The target is a bacterial enoyl-CoA hydratase-related protein.

Target sequence: MRPNATPCRSGTGSGIRLGFPPPFGGTQRLPRHIGRKRANEMILTGEAISAEEALLIGLINHVVPANDLLPACLRMADLIAANSAVAVTASLRAVTRGLNVSIDEGLAIEAAQFMIAAASPDAKEGTAAFVEKRQPVFCDR

Starting binder sequence: MKKVAKVKYENGINLALELAEDDGRVTLFAYDIDDDIIFAVTAPASDVDIYEDEDGDIYVRER

Backbone model:
Amino acid sequence: MRPNATPCRSGTGSGIRLGFPPPFGGTQRLPRHIGRKRANEMILTGEAISAEEALLIGLINHVVPANDLLPACLRMADLIAANSAVAVTASLRAVTRGLNVSIDEGLAIEAAQFMIAAASPDAKEGTAAFVEKRQPVFCDR
Amino acid sequence: MKKVAKVKYENGINLALELAEDDGRVTLFAYDIDDDIIFAVTAPASDVDIYEDEDGDIYVRER
């Protein structure tokens, strides 16, 4: 599968200025990230937005100095990876797939993903650690 | 646009970092195994060097 969640990379406006709509899911993913009005403005004008505006509208998570770019990304990745892999996978699937349907259907997807994670040994460990006021030790299963 | 690195963890979590350049900015995107974006971080491009290896992977290094 291709990474296609970066419509801001086409800040050159190449699609619309060539007489084409955005390809590769741009008309669907961008408005789901930032809302219809802001997405329409970017898509229909083809204009780039600044890093600060991208941060403000939620297209990106952080703006950092260049020497911090890779370290900041690795720190975020390490924080994610410190959690149970089962829980991380279930959460990502619930968010991603749930946002592709109505909210009622999305909540059903969330419930299914929750049940998958809840049946795991990591969920038992996490619950026990919380009650016992200690740090959990996950086995990622 | 090219992946900067793959980050693999013992627990099976696998993230792909991908670099995008535009308008004097460099953005690293993190994607999961289903190629859905997890997070994105942006910096000024003037402060980094960009390299491409023979496999087409792109690397970022501070100047």

Every structure and change in binding described here is a computed prediction, not a measurement.

The first candidate is M1Y+N11R, two swaps in binder loops. M1 has no stable contact, while N11 hydrogen-bonds to the backbone of target A81 and rests against target A85 and D140. Predicted affinity is similar to that of the reference, the best design so far, which remains the starting binder. Y1 stays free, and R11 keeps the hydrogen bond, forms a salt bridge with target D140 and leaves A85. The gain and loss may offset each other.

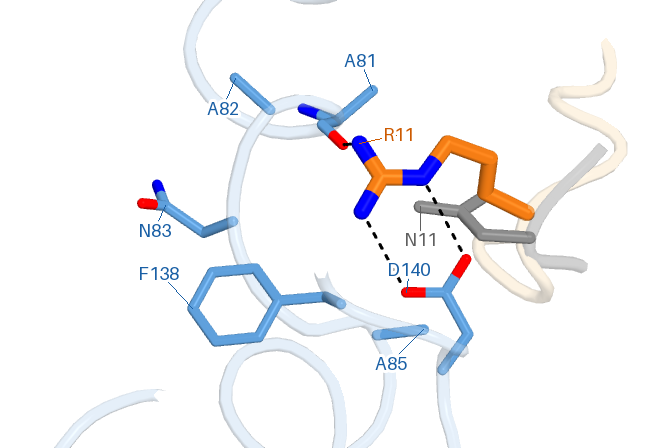
N11R, with the old side chain in gray, the new one in orange, and target residues including A81, A85 and D140 in blue. These views use one predicted model apiece and draw its polar contacts as dashes; the text follows the consensus of the predictions, so the two can differ.

A43E changes an alanine in the binder's fourth strand that lies against target L69. Here the swap lowers predicted binding and is dropped. The candidate cannot be placed reliably on the target, so its contacts are unknown, but a larger, charged side chain probably sits poorly beside leucine.

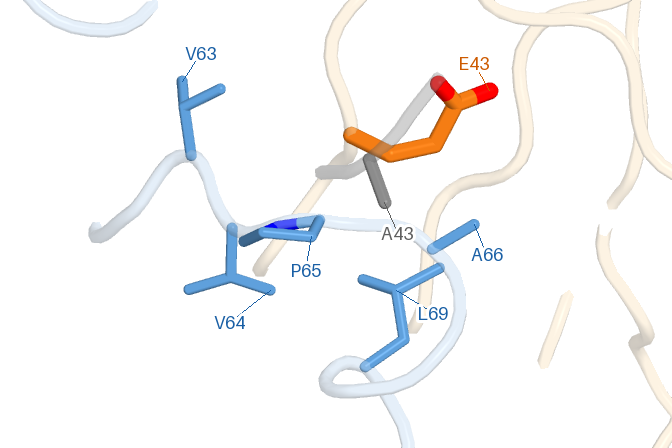
A43E beside target V64, P65, A66 and L69.

T42V alters the neighboring threonine, which touches target I60 and pairs its backbone with target H62 and V64. This candidate is predicted to behave as a binder equivalent to the reference, which stands. Valine keeps those contacts and has nearly the same shape, suggesting that the threonine hydroxyl adds little.

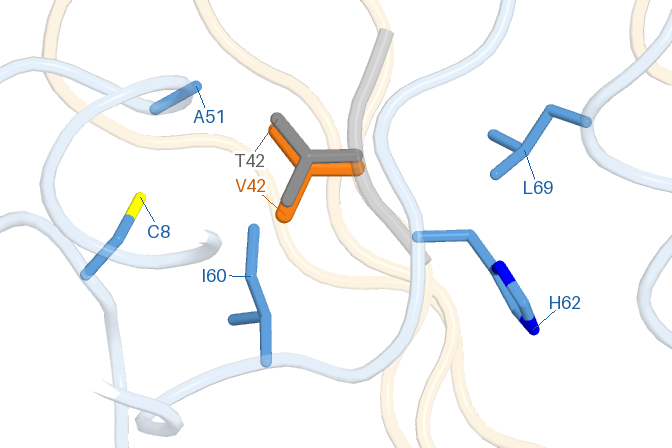
T42V among target A51, I60, H62 and L69.

Consider Y9R, in the first strand, where tyrosine covers target A77, D78 and A81 and hydrogen-bonds to the side chain and backbone of D78. Relative to the reference, modelled affinity is neither raised nor lowered, so tyrosine stays. Arginine retains only the contact with target A81. The tyrosine's hydrogen bonds may therefore matter less than they appear to.

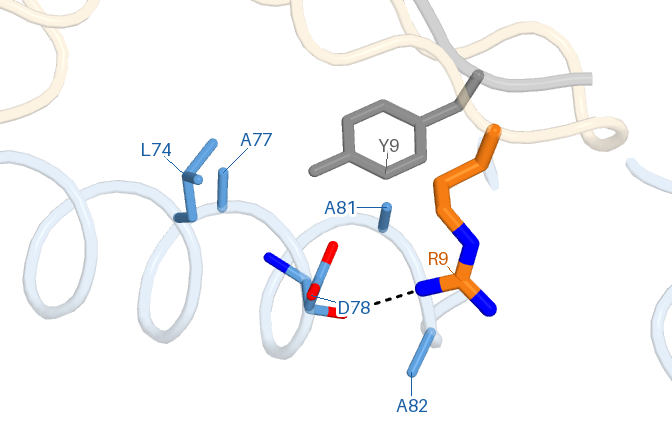
Y9R facing target A77, D78 and A81.

T42A shortens the fourth-strand threonine that lies on target I60 and pairs with target H62 and V64. Predicted affinity is much higher, and this candidate becomes the reference. Alanine keeps those contacts and also meets target A51. Since valine made no difference, the likely benefit is the removal of a branch close to the backbone, which could let the paired strands settle together more comfortably.

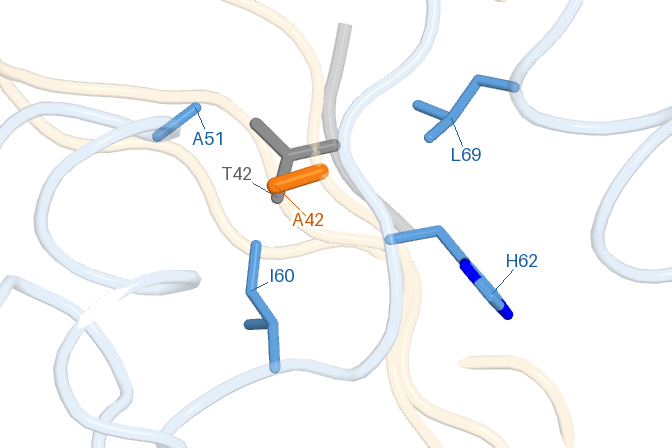
T42A with target A51, I60, H62 and L69.

A20P puts proline in the second strand, at an alanine that only grazes target R9. Here the swap sharply lowers computed binding and is rejected. Proline makes no lasting contact, the binder shifts, and its Y9 and N11 lose their hydrogen bonds to the target backbone. Proline lacks an amide hydrogen and restricts backbone angles, so it probably distorts the sheet that positions those residues.

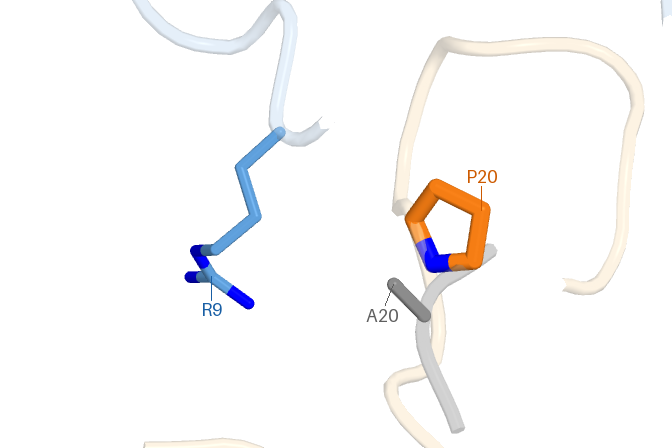
A20P near target R9.

F39M+A42W changes two fourth-strand residues. F39 nestles against target C73, M76 and I80, while A42 touches target A51 and I60 and pairs with H62 and V64. The candidate is modelled as a severely compromised binder and is discarded. No trustworthy bound arrangement emerges. Tryptophan may well overfill a site that favors alanine, but its effect cannot be separated from the loss of the phenylalanine ring.

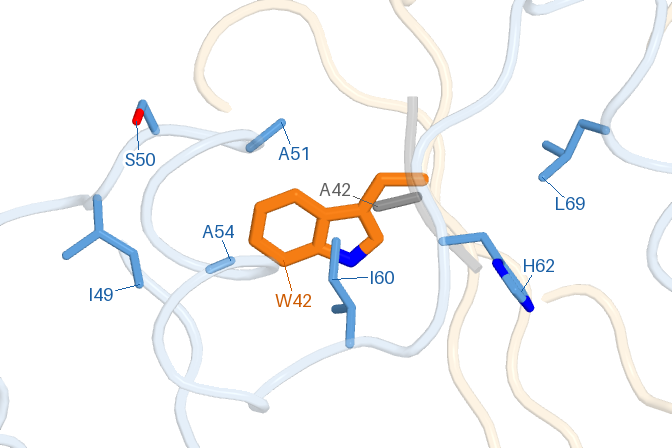
A42W amid target A51, A54, I60 and H62.

Consider E21R, which reverses the charge of a second-strand residue in faint contact with target S10. Expected affinity is neither raised nor lowered, and the reference is unchanged. Arginine finds no regular partner, so charge at this peripheral position seems to matter little.

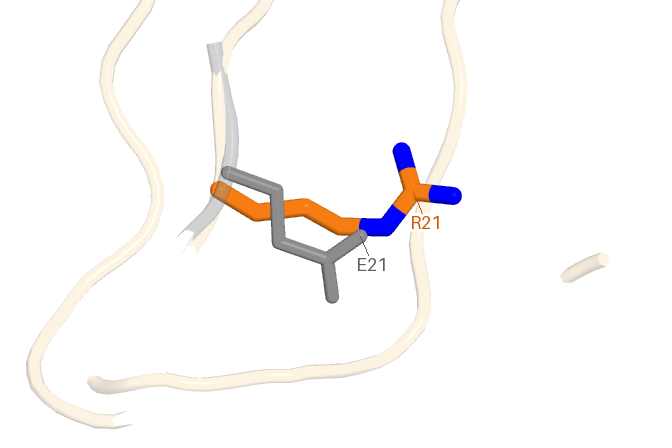
E21R, with no target residue near enough to be drawn.

E21K+D22E revisits that glutamate near target S10 and lengthens its neighbor, which brushes target S10, G11 and A48. Predicted affinity is similar to the reference's, and neither swap is kept. Neither new side chain holds a contact, and binder E18 slips off target R9. This part of the strand appears tolerant of different charged residues.

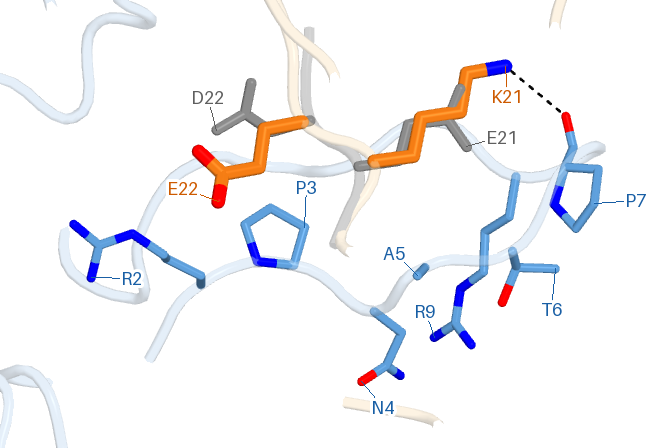
E21K+D22E with target R2 through P7 and R9.

L17I reshapes a second-strand leucine that scarcely reaches target L70 and L74. Here the swap raises predicted binding, and it joins T42A in the reference. Isoleucine settles against target L70 and C73, although binder V7 loses target L74 and binder E18 loses its salt bridge to target R9. Branching nearer the backbone suits a strand and probably fits this hydrophobic helix face better.

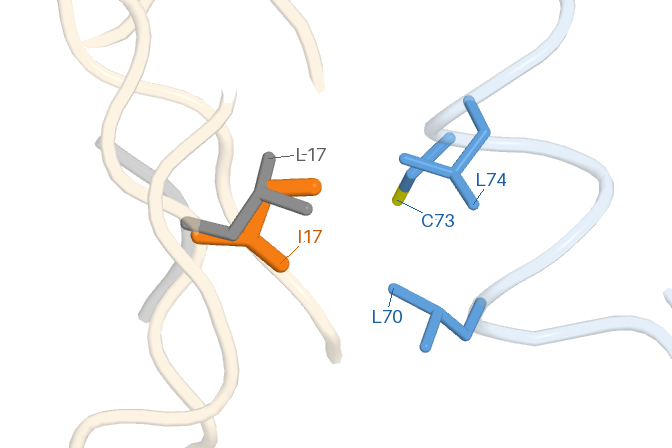
L17I against target L70, C73 and L74.

F29T removes a third-strand ring that leans on target T6. The candidate behaves in the prediction as an equivalent binder, so the reference keeps phenylalanine. Threonine has no persistent contact, suggesting that the ring's contact with the target's N-terminal loop is dispensable.

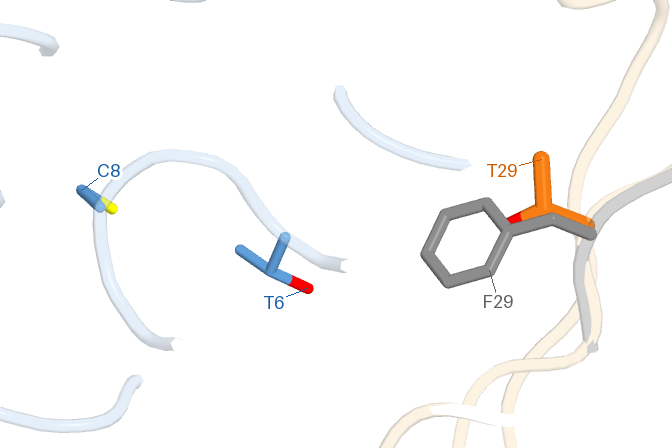
F29T near target T6 and C8.

Consider R25Q, also in the third strand. The arginine hydrogen-bonds to the backbone of target I49 and lies along target S50, A51 and A54. Relative to the reference, predicted affinity is greatly lowered, and arginine stays. Glutamine engages only target A51, touching it and hydrogen-bonding to its backbone. The shorter, neutral side chain apparently cannot replace arginine's reach across this patch.

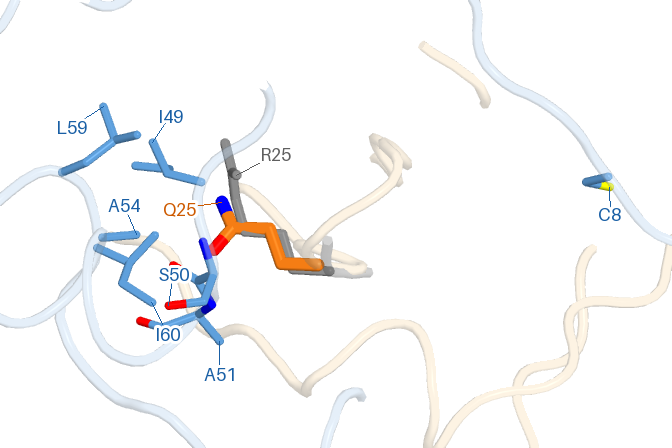
R25Q beside target I49, S50, A51 and A54.

A40V enlarges a fourth-strand alanine that touches target I60 and hydrogen-bonds through its backbone to target N61. Computed affinity is much lower than the reference's, so the swap is dropped. Valine keeps these contacts and even adds backbone pairing with target H62, but binder D22, R25 and V41 lose contact with target A48, S50 and V64, respectively. Extra bulk at the strand junction may push other parts of the interface apart.

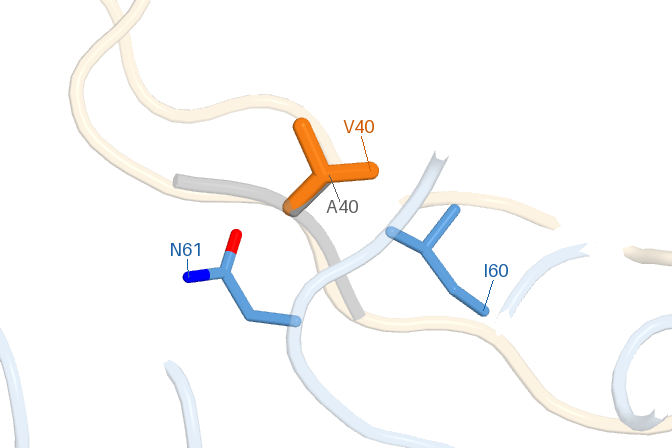
A40V next to target I60 and N61.

A43V places the same branched side chain farther along the strand, where alanine meets target L69. Here the swap lowers modelled binding and is not kept. Valine touches target A66 instead, and binder E62 loses its backbone hydrogen bond to target N67. Since glutamate also did worse, size is a likelier common cause than charge.

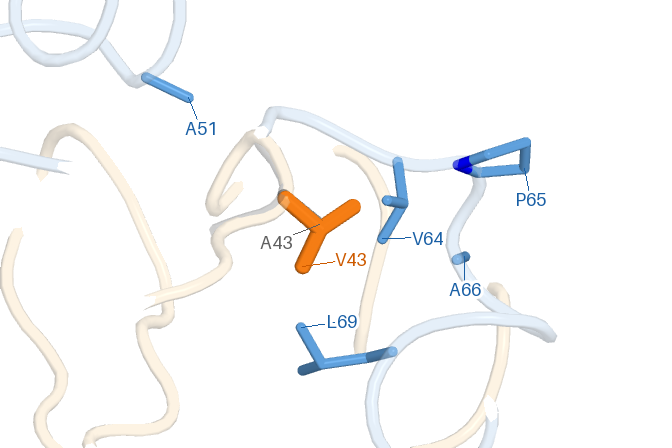
A43V near target V64, P65, A66 and L69.

K2R+Y31F changes residues in the first and third strands, neither in regular contact with the target. The candidate is predicted to behave as an improved binder, and both swaps enter the reference. The binder's new arginine remains free, while F31 lies against target R2. Losing the hydroxyl may help the ring settle there, but neither swap is tested alone, so the credit belongs to the pair.

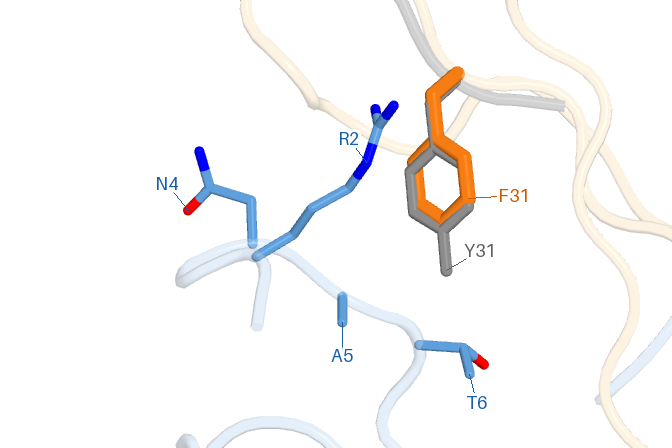
Y31F with target R2, N4, A5 and T6.

Consider V26I, which adds a carbon to a third-strand valine only lightly touching target L69. Relative to the reference, expected affinity is greatly lowered, and valine stays. Isoleucine makes fuller contact with target L69, and binder V41 and A43 gain contacts too, while binder D22 loses target A48. These changes do not readily explain so large a drop, though crowding is possible.

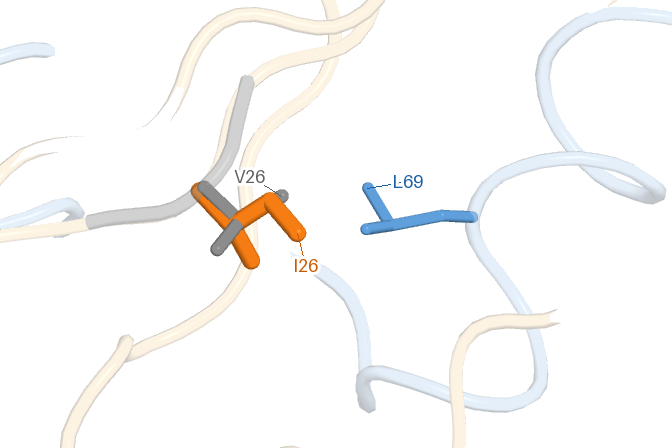
V26I beside target L69.

F29L replaces the third-strand phenylalanine, which has no stable target contact in the current reference. Predicted affinity is similar, and the reference stands. Leucine is equally unengaged. Together with the threonine result, this suggests that the position contributes little to the interface.

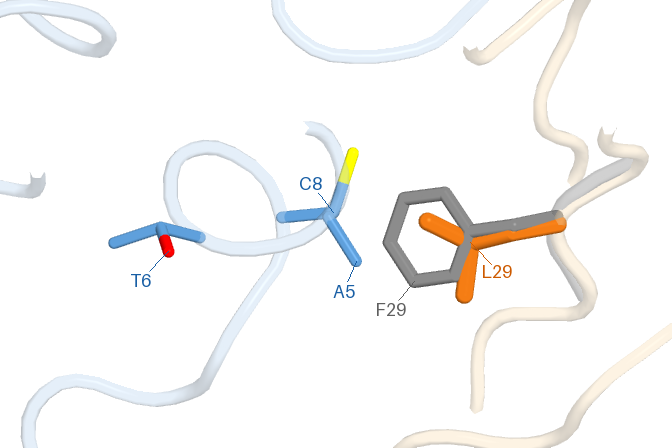
F29L near target A5, T6 and C8.

R25Y+L28D alters two third-strand residues. R25 hydrogen-bonds to the backbone of target I49 and touches S50 and A51, while L28 sits among target L69, L70 and C73. Here the pair sharply lowers predicted binding and is rejected. Neither new residue holds on to the target, and the binder shifts. Losing the arginine and bringing a charge to a hydrophobic patch could each be costly, and their shares are unknown.

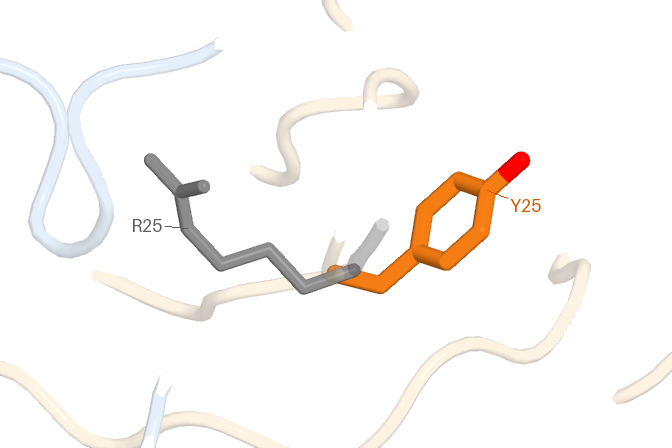
R25Y, with the old binder laid onto the new pose and no target residue close enough to be drawn.

Y9W enlarges the first-strand ring that covers target A77, D78 and A81 and hydrogen-bonds to D78. The candidate is modelled as a compromised binder, so tyrosine stays. Tryptophan keeps these contacts except for the hydrogen bond to the backbone of target D78. Arginine lost that bond without penalty in an earlier design, so the bulky, rigid ring is the more plausible cause.

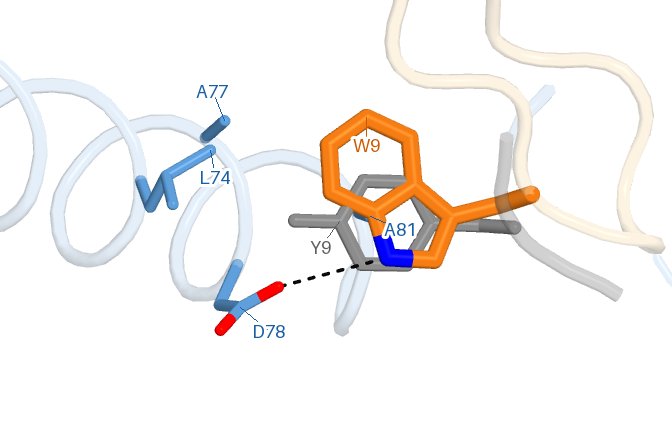
Y9W facing target L74, A77, D78 and A81.

The best design overall carries K2R+L17I+Y31F+T42A. It is predicted to bind far better than the starting binder, and its interface is modelled with confidence.

Final binder sequence: MRKVAKVKYENGINLAIELAEDDGRVTLFAFDIDDDIIFAVAAPASDVDIYEDEDGDIYVRER

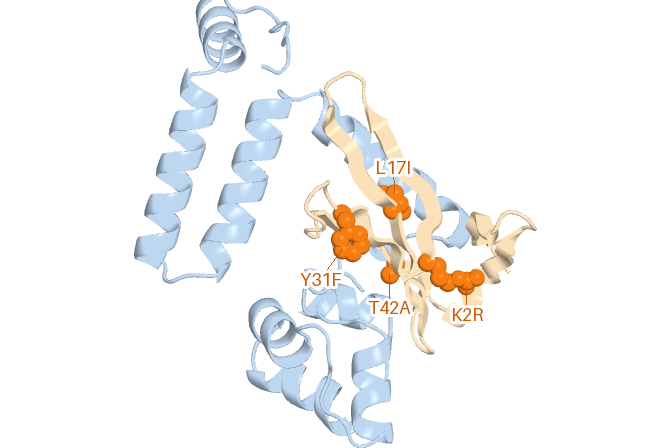
The final complex, with the target in pale blue, the binder in pale orange and the side chains that differ from the start as orange spheres.

Against this target, the predictions favor a binder whose fourth strand pairs its backbone with target N61, H62 and V64, with alanine at binder positions 40, 42 and 43. Trimming position 42 gives the largest predicted gain, and every larger side chain tried at these positions fares worse than alanine.

Beside that strand, they favor well-fitted hydrophobic side chains against the target helix running through L69, L70, C73 and I80. Isoleucine is preferred to leucine at binder position 17, and valine to isoleucine at 26. Binder L28 and F39 also cover this helix, though neither is changed alone. Toward the edges, the predictions favor arginine at binder position 25, reaching the backbone of target I49, and tyrosine or arginine over tryptophan at 9. Arginine at binder position 2 and phenylalanine at 31 are favored as a pair, while positions 1, 11, 21, 22 and 29 tolerate the swaps tried.

The predictions argue against added bulk along the paired strand, proline at binder position 20 and, less certainly, acidic residues facing the hydrophobic patch around target L69. An extra contact is no guarantee of better predicted binding, and fit appears to matter more.